# Mutations in a minibinder against a 2Fe-2S ferredoxin-type protein

The target was a 2Fe-2S ferredoxin-type domain-containing protein from a Gammaproteobacteria bacterium.

Target sequence: MPRVIFKYSDRGSLECEVRPGETVLDAALDNAAPGIIGQCGGAATCLTCHCHVISWQGQLPAVEALEAEVLEYVYGQANDSRLACQIRVDATLSEIVVRPASRQI

Starting binder: PDYRFIERERKKAVRKIRKAKSAKEAAELFIRLRNRLMREIKRRIKRDRASDDEIREYRRRFGEAMKKALEFFINFLKAKGFKDRKKYIKVVLQ

The two are predicted to dock like this:
């Protein structure tokens, strides 16, 4: 089962097993992960799902043009910034460790 | 459930955004679309006692529609050359 791990500097980590093909945002919503809001409930325009990718096993999906554009607007953008809704976990990405952004807006 | 209203509302909103005269007006139309869809989806989920699978499908279709609308919105602002485009892109993403 693919795994998504949410790490927090002030409260440890939350480890989630997810169905293949689900996103990091799906994992966050299904497990009430702190720091990921998913304001629209559907993930498509989620400035509020900004996270930092710490590590992964397999292939991390490339940042596509729309995601790259949106990432320019997140608070605290860094080289490791991604939108959780754009990271699909499946056979090619069996584990990913992320830190939700400390401030989404 | 009949999910077709999601794409119908997106198409209506895009037609209105195409006629917007400012980045602010376009952003207001985008936000109006998002709010209208969220309200109608919530109403239908409650009215129909939607299953977990149906709720996930609403989420997926809403996400796809809003991604298309955002892509159009951003490209529209760039094509028009509005000087305040970055401000309003940030507004709609919040």
């Amino acid at each position: 089962m693919p795994r998504v791990i949410f790490k927090y500097s002030d409260r440890g980590s939350l480890e989630c097993e997810v169905r293949p093909g689900e996103t990091v945002l799906d994992a966050a919503l299904d497990n009430a992960a702190p720091g990921i809001i998913g304001q629209c409930g559907g993930a498509a325009t989620c400035l509020t799902c900004h996270c930092h990718v710490i590590s992964w096993q397999g292939q991390l999906p490339a940042v596509e043009a729309l995601e790259a554009e949106v990432l320019e607007y997140v608070y605290g953008q860094a080289n490791d910034s991604r939108l959780a809704c754009q990271i699909r976990v499946d056979a090619t990405l069996s584990e990913i460790v992320v830190r939700p952004a400390s401030r989404q807006i | 459930p009949d999910y077709r209203f999601i794409e119908r509302e997106r198409k209506k909103a895009v037609r209105k955004i195409r006629k917007a005269k400012s980045a602010k007006e376009a952003a207001e139309l985008f936000i109006r679309l998002r709010n209208r869809l969220m309200r109608e989806i919530k109403r239908r989920i409650k009215r129909d006692r939607a299953s977990d699978d149906e709720i996930r499908e609403y989420r997926r279709r809403f996400g796809e529609a809003m991604k298309k609308a955002l892509e159009f919105f951003i490209n529209f602002l760039k094509a028009k050359g509005f000087k305040d485009r970055k401000k309003y892109i940030k507004v709609v993403l919040q």

All structures and binding effects described here were computed, not measured.

## Met38 to Tyr, Lys67 to Ser, Lys78 to Tyr, Lys86 to Trp

In the starting binder, the first template, Lys67 on helix 3 touched target Leu66 and hydrogen-bonded to target Gln86, while Lys78 formed a salt bridge with target Glu69. Binder Met38 and Lys86 grazed target Gln39 and Tyr73, respectively.

The variant was predicted to bind far more weakly and could not be placed reliably on the target. Removing both polar links may have contributed.

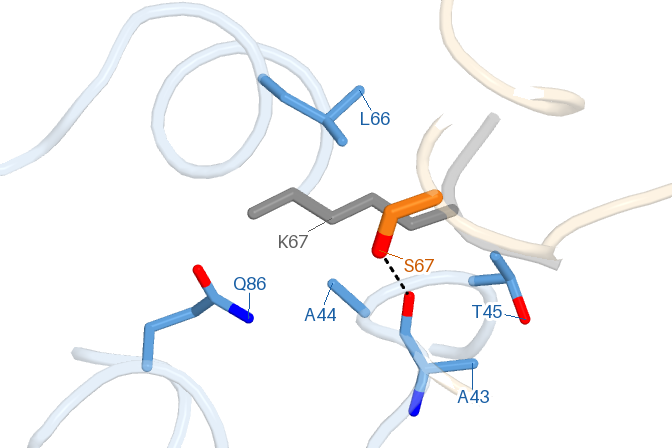
Lys67 to Ser, with the old side chain gray, the new one orange, and target Ala43, Thr45, Leu66 and Gln86 blue. Each close-up shows one of several predicted models, with close polar atoms joined by dashes; a bond that most other predictions lack is treated as absent in the text.

## Ile6 to Ala, Lys87 to Leu

Neither Ile6 on binder helix 1 nor Lys87 on helix 4 had a persistent target partner. Predicted affinity was higher, and this variant became the template.

The new side chains also lacked stable contacts. Elsewhere, binder Arg56 gained a salt bridge to target Asp30 and Arg59 lost one to target Asp26, an exchange that did not clearly explain the gain.

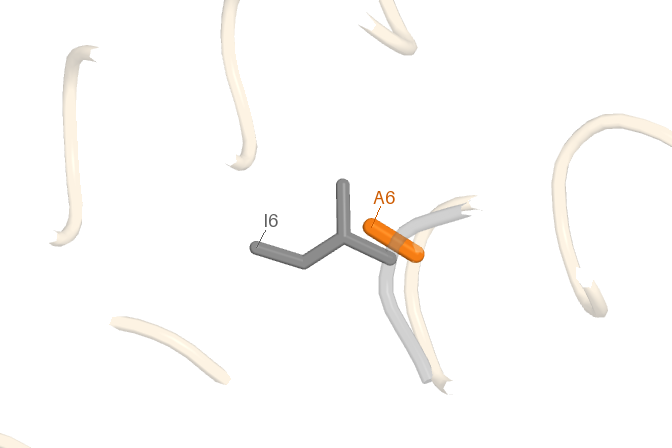
Ile6 to Ala, with the old binder overlaid on the new pose and no target residue near enough to draw.

## Lys12 to Arg, Arg59 to His

Binder Arg59, on helix 3, now only brushed target Gly41, and Lys12 on helix 1 made no lasting contact. The pair was predicted to be harmful and was dropped. His59 rested against target Gly41, so the contacts offered no evident cause.

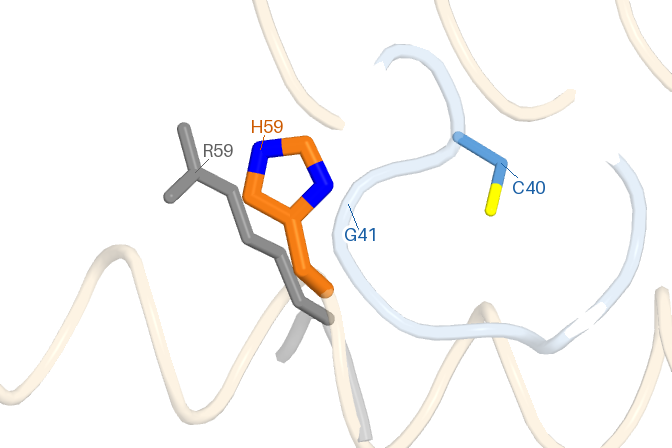
Arg59 to His beside target Cys40 and Gly41.

## Leu70 to Phe, Lys90 to Glu, Leu93 to Tyr, Gln94 to Arg

Leu93 on binder helix 4 nestled among target Thr45, Cys46, Leu47, Val70 and Tyr73, sharing a backbone hydrogen bond with Leu47. Binder Leu70 on helix 3 touched target Thr45 and Leu66, Lys90 met target Tyr73, and the terminal Gln94 made a backbone hydrogen bond to target Gln39.

This was a much poorer predicted binder, with no dependable binding geometry. Aromatic rings may have been too bulky for the two leucine sites.

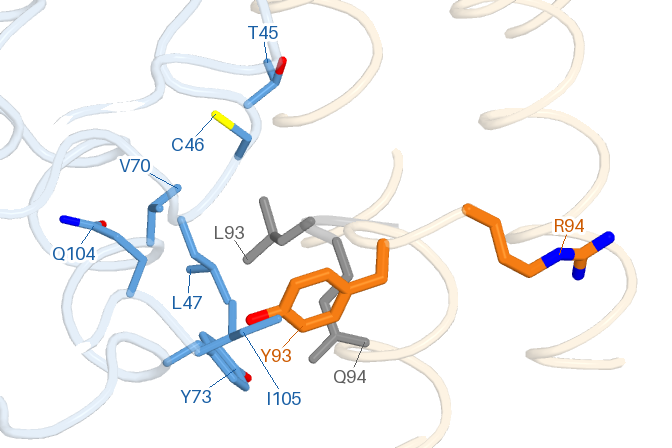
Leu93 to Tyr and Gln94 to Arg, overlaid on the template's pose, near target Thr45, Leu47, Tyr73 and Ile105.

## Arg56 to Glu, Lys67 to Arg, Leu70 to Ala, Leu93 to Ile

Arg56 on binder helix 3 formed salt bridges with target Glu22 and Asp30, close to target Arg19. Binder Lys67 and Leu70 shared target Leu66, and Leu93 lay against target Leu47 and its neighbors.

Predicted affinity fell sharply, and the binding mode became uncertain. Glutamate probably repelled the acidic partners, while the leucine replacements may have spoiled the nonpolar fit.

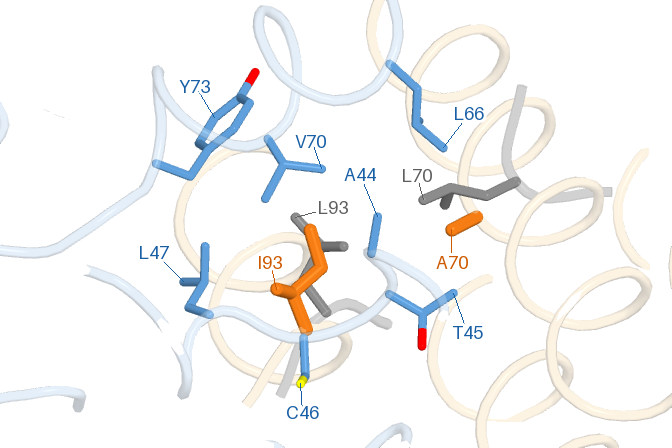
Leu93 to Ile and Leu70 to Ala among target Thr45, Leu47, Leu66, Val70 and Tyr73.

## Arg59 to His, Glu71 to Lys, Leu87 to Lys, Lys90 to Phe

On binder helix 3, Arg59 skimmed target Gly41 and Glu71 touched target Leu66. On helix 4, Lys90 leaned on target Tyr73, while Leu87 had no regular partner. The variant was predicted to bind more tightly and became the template.

Phe90 reached target Leu47 as well as Tyr73, plausibly covering this nonpolar patch better than lysine had. His59 settled against target Gly41, Lys71 retained target Leu66, and binder Lys67 lost its hydrogen bond to target Gln86. No single mutation could be credited, and His59 had earlier accompanied a loss.

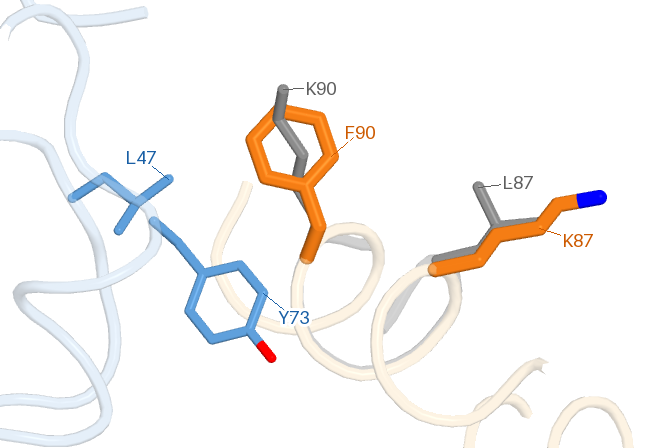
Lys90 to Phe and Leu87 to Lys with target Leu47 and Tyr73.

## Leu70 to Thr, Val92 to Ile

Binder Leu70 spanned target Thr45 and Leu66, whereas Val92 on helix 4 scarcely reached Thr45. Predicted affinity was lower than the template's.

Thr70 kept target Thr45 but lost Leu66, and Ile92 remained marginal. The shorter, more polar threonine was therefore the likelier cause.

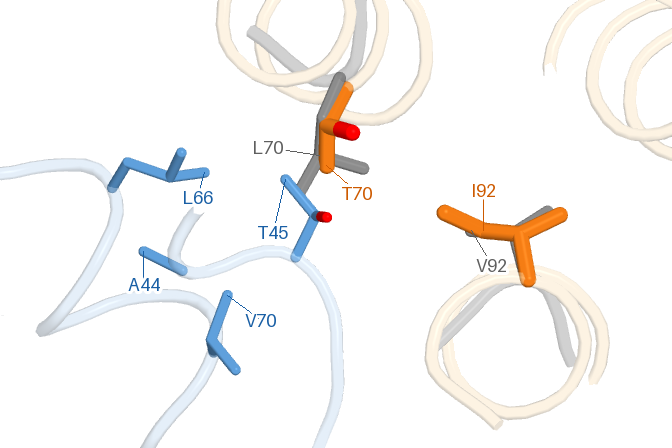
Leu70 to Thr and Val92 to Ile near target Ala44, Thr45, Leu66 and Val70.

## Leu70 to Ala, Leu93 to Arg

Together these binder leucines covered target Thr45, Cys46, Leu47, Leu66, Val70 and Tyr73. Replacing both was predicted to be very harmful, and no credible complex emerged. Alanine presumably left a gap, while arginine brought charge to a largely nonpolar surface.

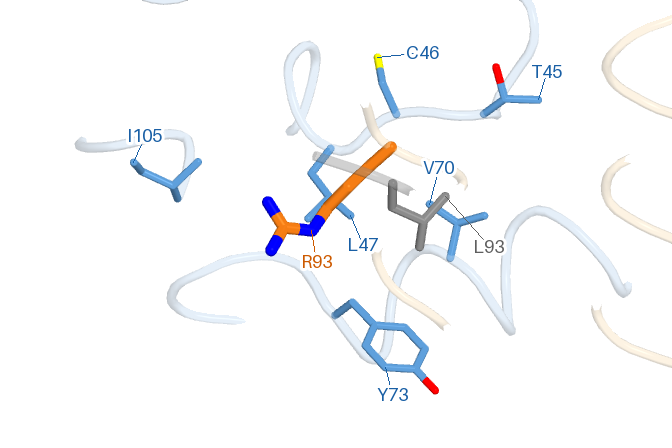
Leu93 to Arg, overlaid on the template's pose, with target Thr45, Cys46, Leu47, Val70 and Tyr73.

## Ala6 to Met, Ile17 to Val, His59 to Arg, Gly63 to Arg

On binder helix 3, His59 contacted target Gly41 and Gly63 lightly touched target Ala43. The two helix 1 residues had no consistent contacts. The variant was predicted to bind much more weakly.

Both arginines paired with target Asp26, and Arg63 also touched target Gly42 and Ala43 and hydrogen-bonded to the Gly41 backbone. Binder Lys67 regained its bond to target Gln86. However, salt bridges from binder Asp53 to target Arg19, and from Arg56 to target Asp26 and Asp30, disappeared. Bulk at position 63 may have displaced the helix, so that new contacts came at the expense of better ones.

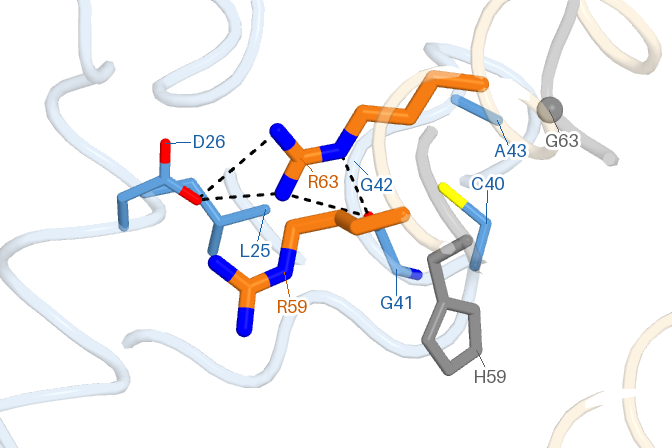
Gly63 to Arg and His59 to Arg beside target Asp26, Gly41, Gly42 and Ala43.

## Lys71 to Trp, Gln94 to Asn

Binder Lys71 lay against target Leu66, and Gln94 had its backbone hydrogen bond to target Gln39. The mutations were predicted to be harmless but no improvement, so the template stayed.

Trp71 covered target Ala65 and Leu66, Asn94 only grazed target Gln39, Leu47 and Ile105, and binder Asp53 approached the like-charged target Glu22. Gains and losses may have cancelled.

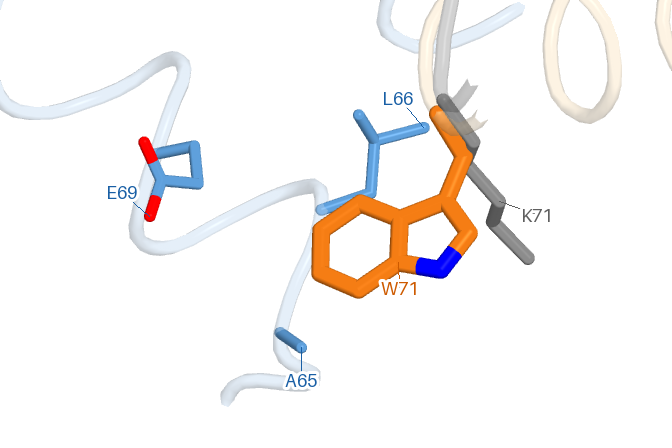
Lys71 to Trp with target Ala65, Leu66 and Glu69.

## Leu70 to Val, Lys86 to Phe

Binder Leu70 rested on target Thr45 and Leu66, and Lys86 on helix 4 just reached target Tyr73. Predicted affinity was far lower, with no well-defined pose. Valine, although nonpolar, may have lacked leucine's reach, but Phe86 could also have been responsible.

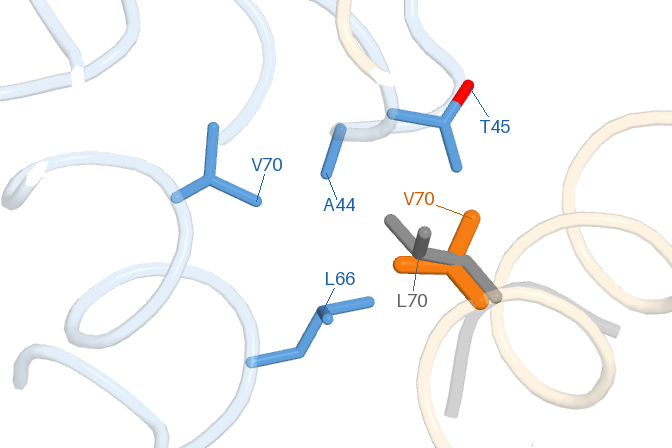
Leu70 to Val near target Ala44, Thr45, Leu66 and Val70.

## Arg56 to Phe, Lys67 to Leu, Ile74 to Phe, Lys78 to Gln

Along binder helix 3, Arg56 bridged target Glu22, Asp26 and Asp30, and Lys67 touched target Ala43 and Leu66. Ile74 abutted target Glu69, which paired with binder Lys78.

A far poorer predicted binder resulted, and its placement was unresolved. Stripping positive charge from a helix facing acidic residues was a likely cause.

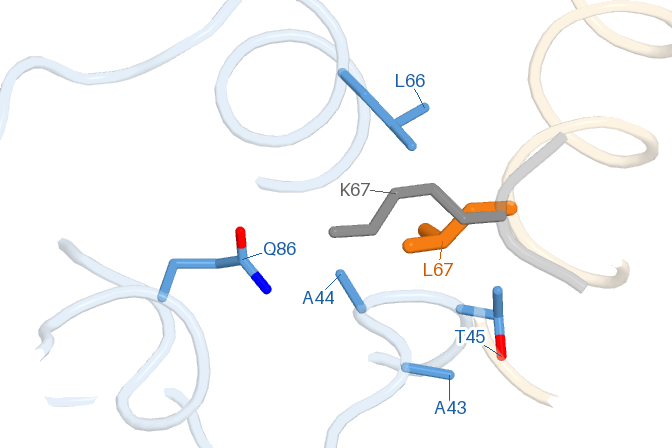
Lys67 to Leu with target Ala43, Thr45, Leu66 and Gln86.

## Asn35 to Glu, Asp52 to Glu, His59 to Arg, Val91 to Ile

Of these residues on binder helices 2 to 4, only His59 consistently touched the target, at Gly41. The variant was predicted to bind more weakly.

Arg59 retained only a glancing contact, and Glu52 lay near target Asp30. Looser packing or repulsion between the acids could have accounted for the loss.

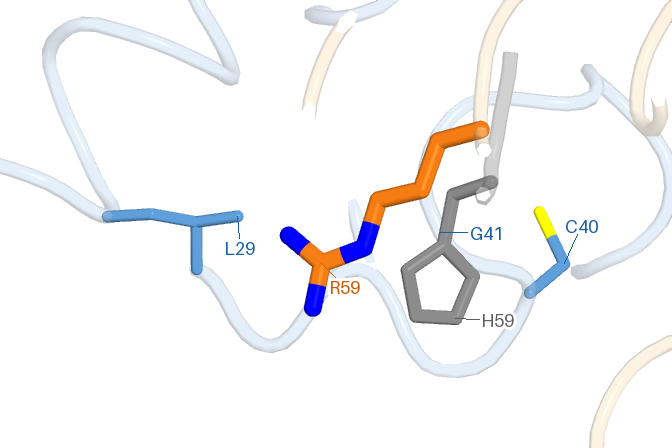
His59 to Arg near target Leu29, Cys40 and Gly41.

## Ile74 to Asn, Lys86 to Leu

Binder Ile74 pressed against target Glu69, while Lys86 brushed target Tyr73. The combination was predicted to be strongly harmful and gave no trustworthy pose.

Asparagine may have weakened both the packing and helix 3. Yet every variant that replaced Lys86 fared badly, so the cause remained ambiguous.

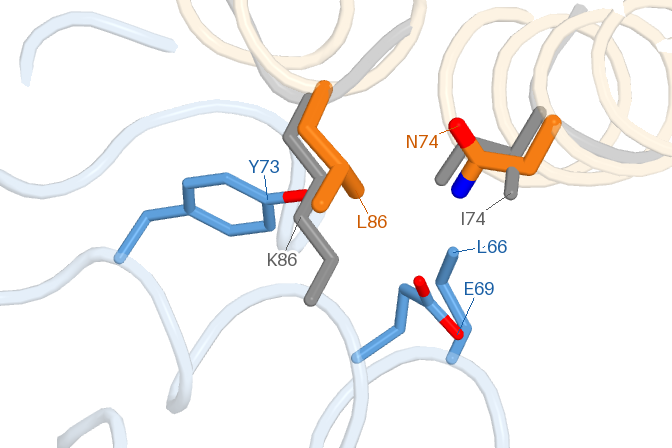
Ile74 to Asn and Lys86 to Leu, overlaid on the template's pose, with target Leu66, Glu69 and Tyr73.

## Met38 to Gln, Gly63 to Pro

Met38 on binder helix 2 and Gly63 on helix 3 made faint contact with target Gln39 and Ala43, respectively. Predicted affinity dropped steeply.

Gln38 lost its contact and Pro63 sat against target Ala43. The same binder Asp53 and Arg56 salt bridges vanished as with Arg63, suggesting little room for a side chain here. Proline may also have distorted the helix.

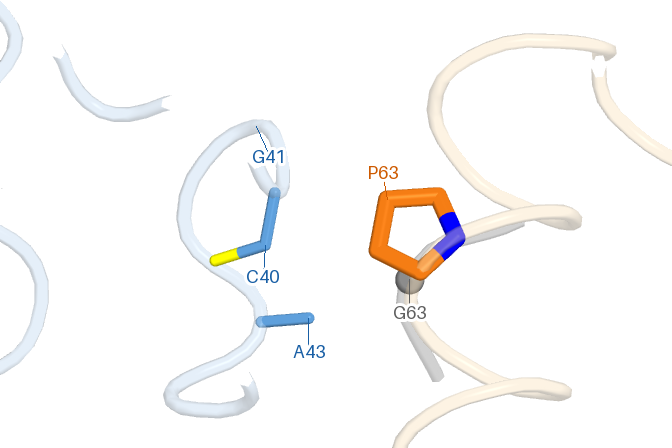
Gly63 to Pro beside target Cys40, Gly41 and Ala43.

## Met66 to His, Lys71 to Met

On binder helix 3, Met66 skimmed target Ala43 and Thr45, and Lys71 touched target Leu66. Predicted affinity was essentially unchanged, and the template was kept.

His66 contacted and hydrogen-bonded to target Thr45, while Met71 retained target Leu66. The new bond may merely have repaid the cost of displacing water.

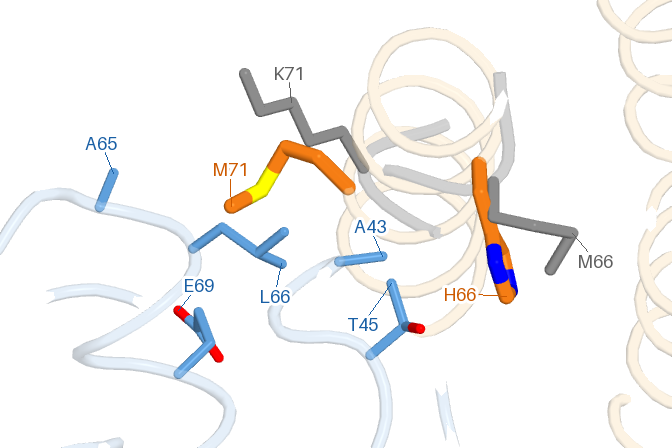
Met66 to His and Lys71 to Met with target Ala43, Thr45, Ala65, Leu66 and Glu69.

## What the predictions favor

The best design carried Ile6 to Ala, Arg59 to His, Glu71 to Lys and Lys90 to Phe, with Lys87 restored. It was predicted to bind far more tightly than the start, through a confidently modelled interface.

Best design: PDYRFAERERKKAVRKIRKAKSAKEAAELFIRLRNRLMREIKRRIKRDRASDDEIREYHRRFGEAMKKALKFFINFLKAKGFKDRKKYIFVVLQ

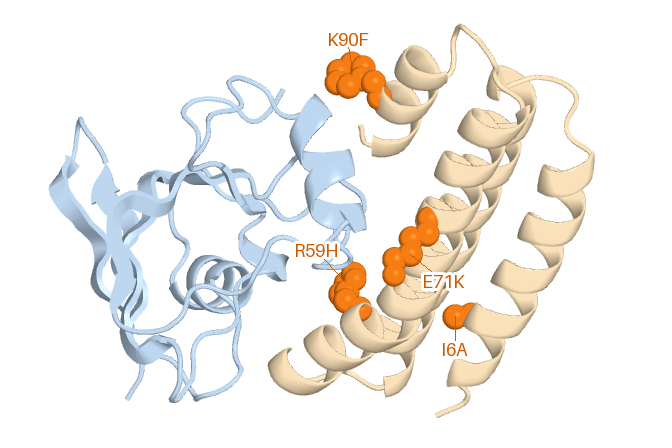
The whole complex, with the target pale blue, the binder pale orange and side chains differing from the start as orange spheres.

Because mutations always came in groups, the preferences of single positions are inferences. The predictions favor a nonpolar center: binder Leu70 against target Thr45 and Leu66, Leu93 against target Leu47, Val70 and Tyr73, and Ile89 and Phe90 around target Tyr73. Complementary charges flank it, with binder Asp53 facing target Arg19, Arg56 facing target Glu22, Asp26 and Asp30, and Lys78, beside Ile74, facing target Glu69.

Near the target loop at Gly41 to Ala43, they favor binder Gly63 and, less certainly, His59. Binder positions 66 and 71 appear more tolerant. The changes to avoid are resizing either central leucine or making it polar, adding a side chain at position 63, and removing the positive charges at 56, 67, 78 and possibly 86.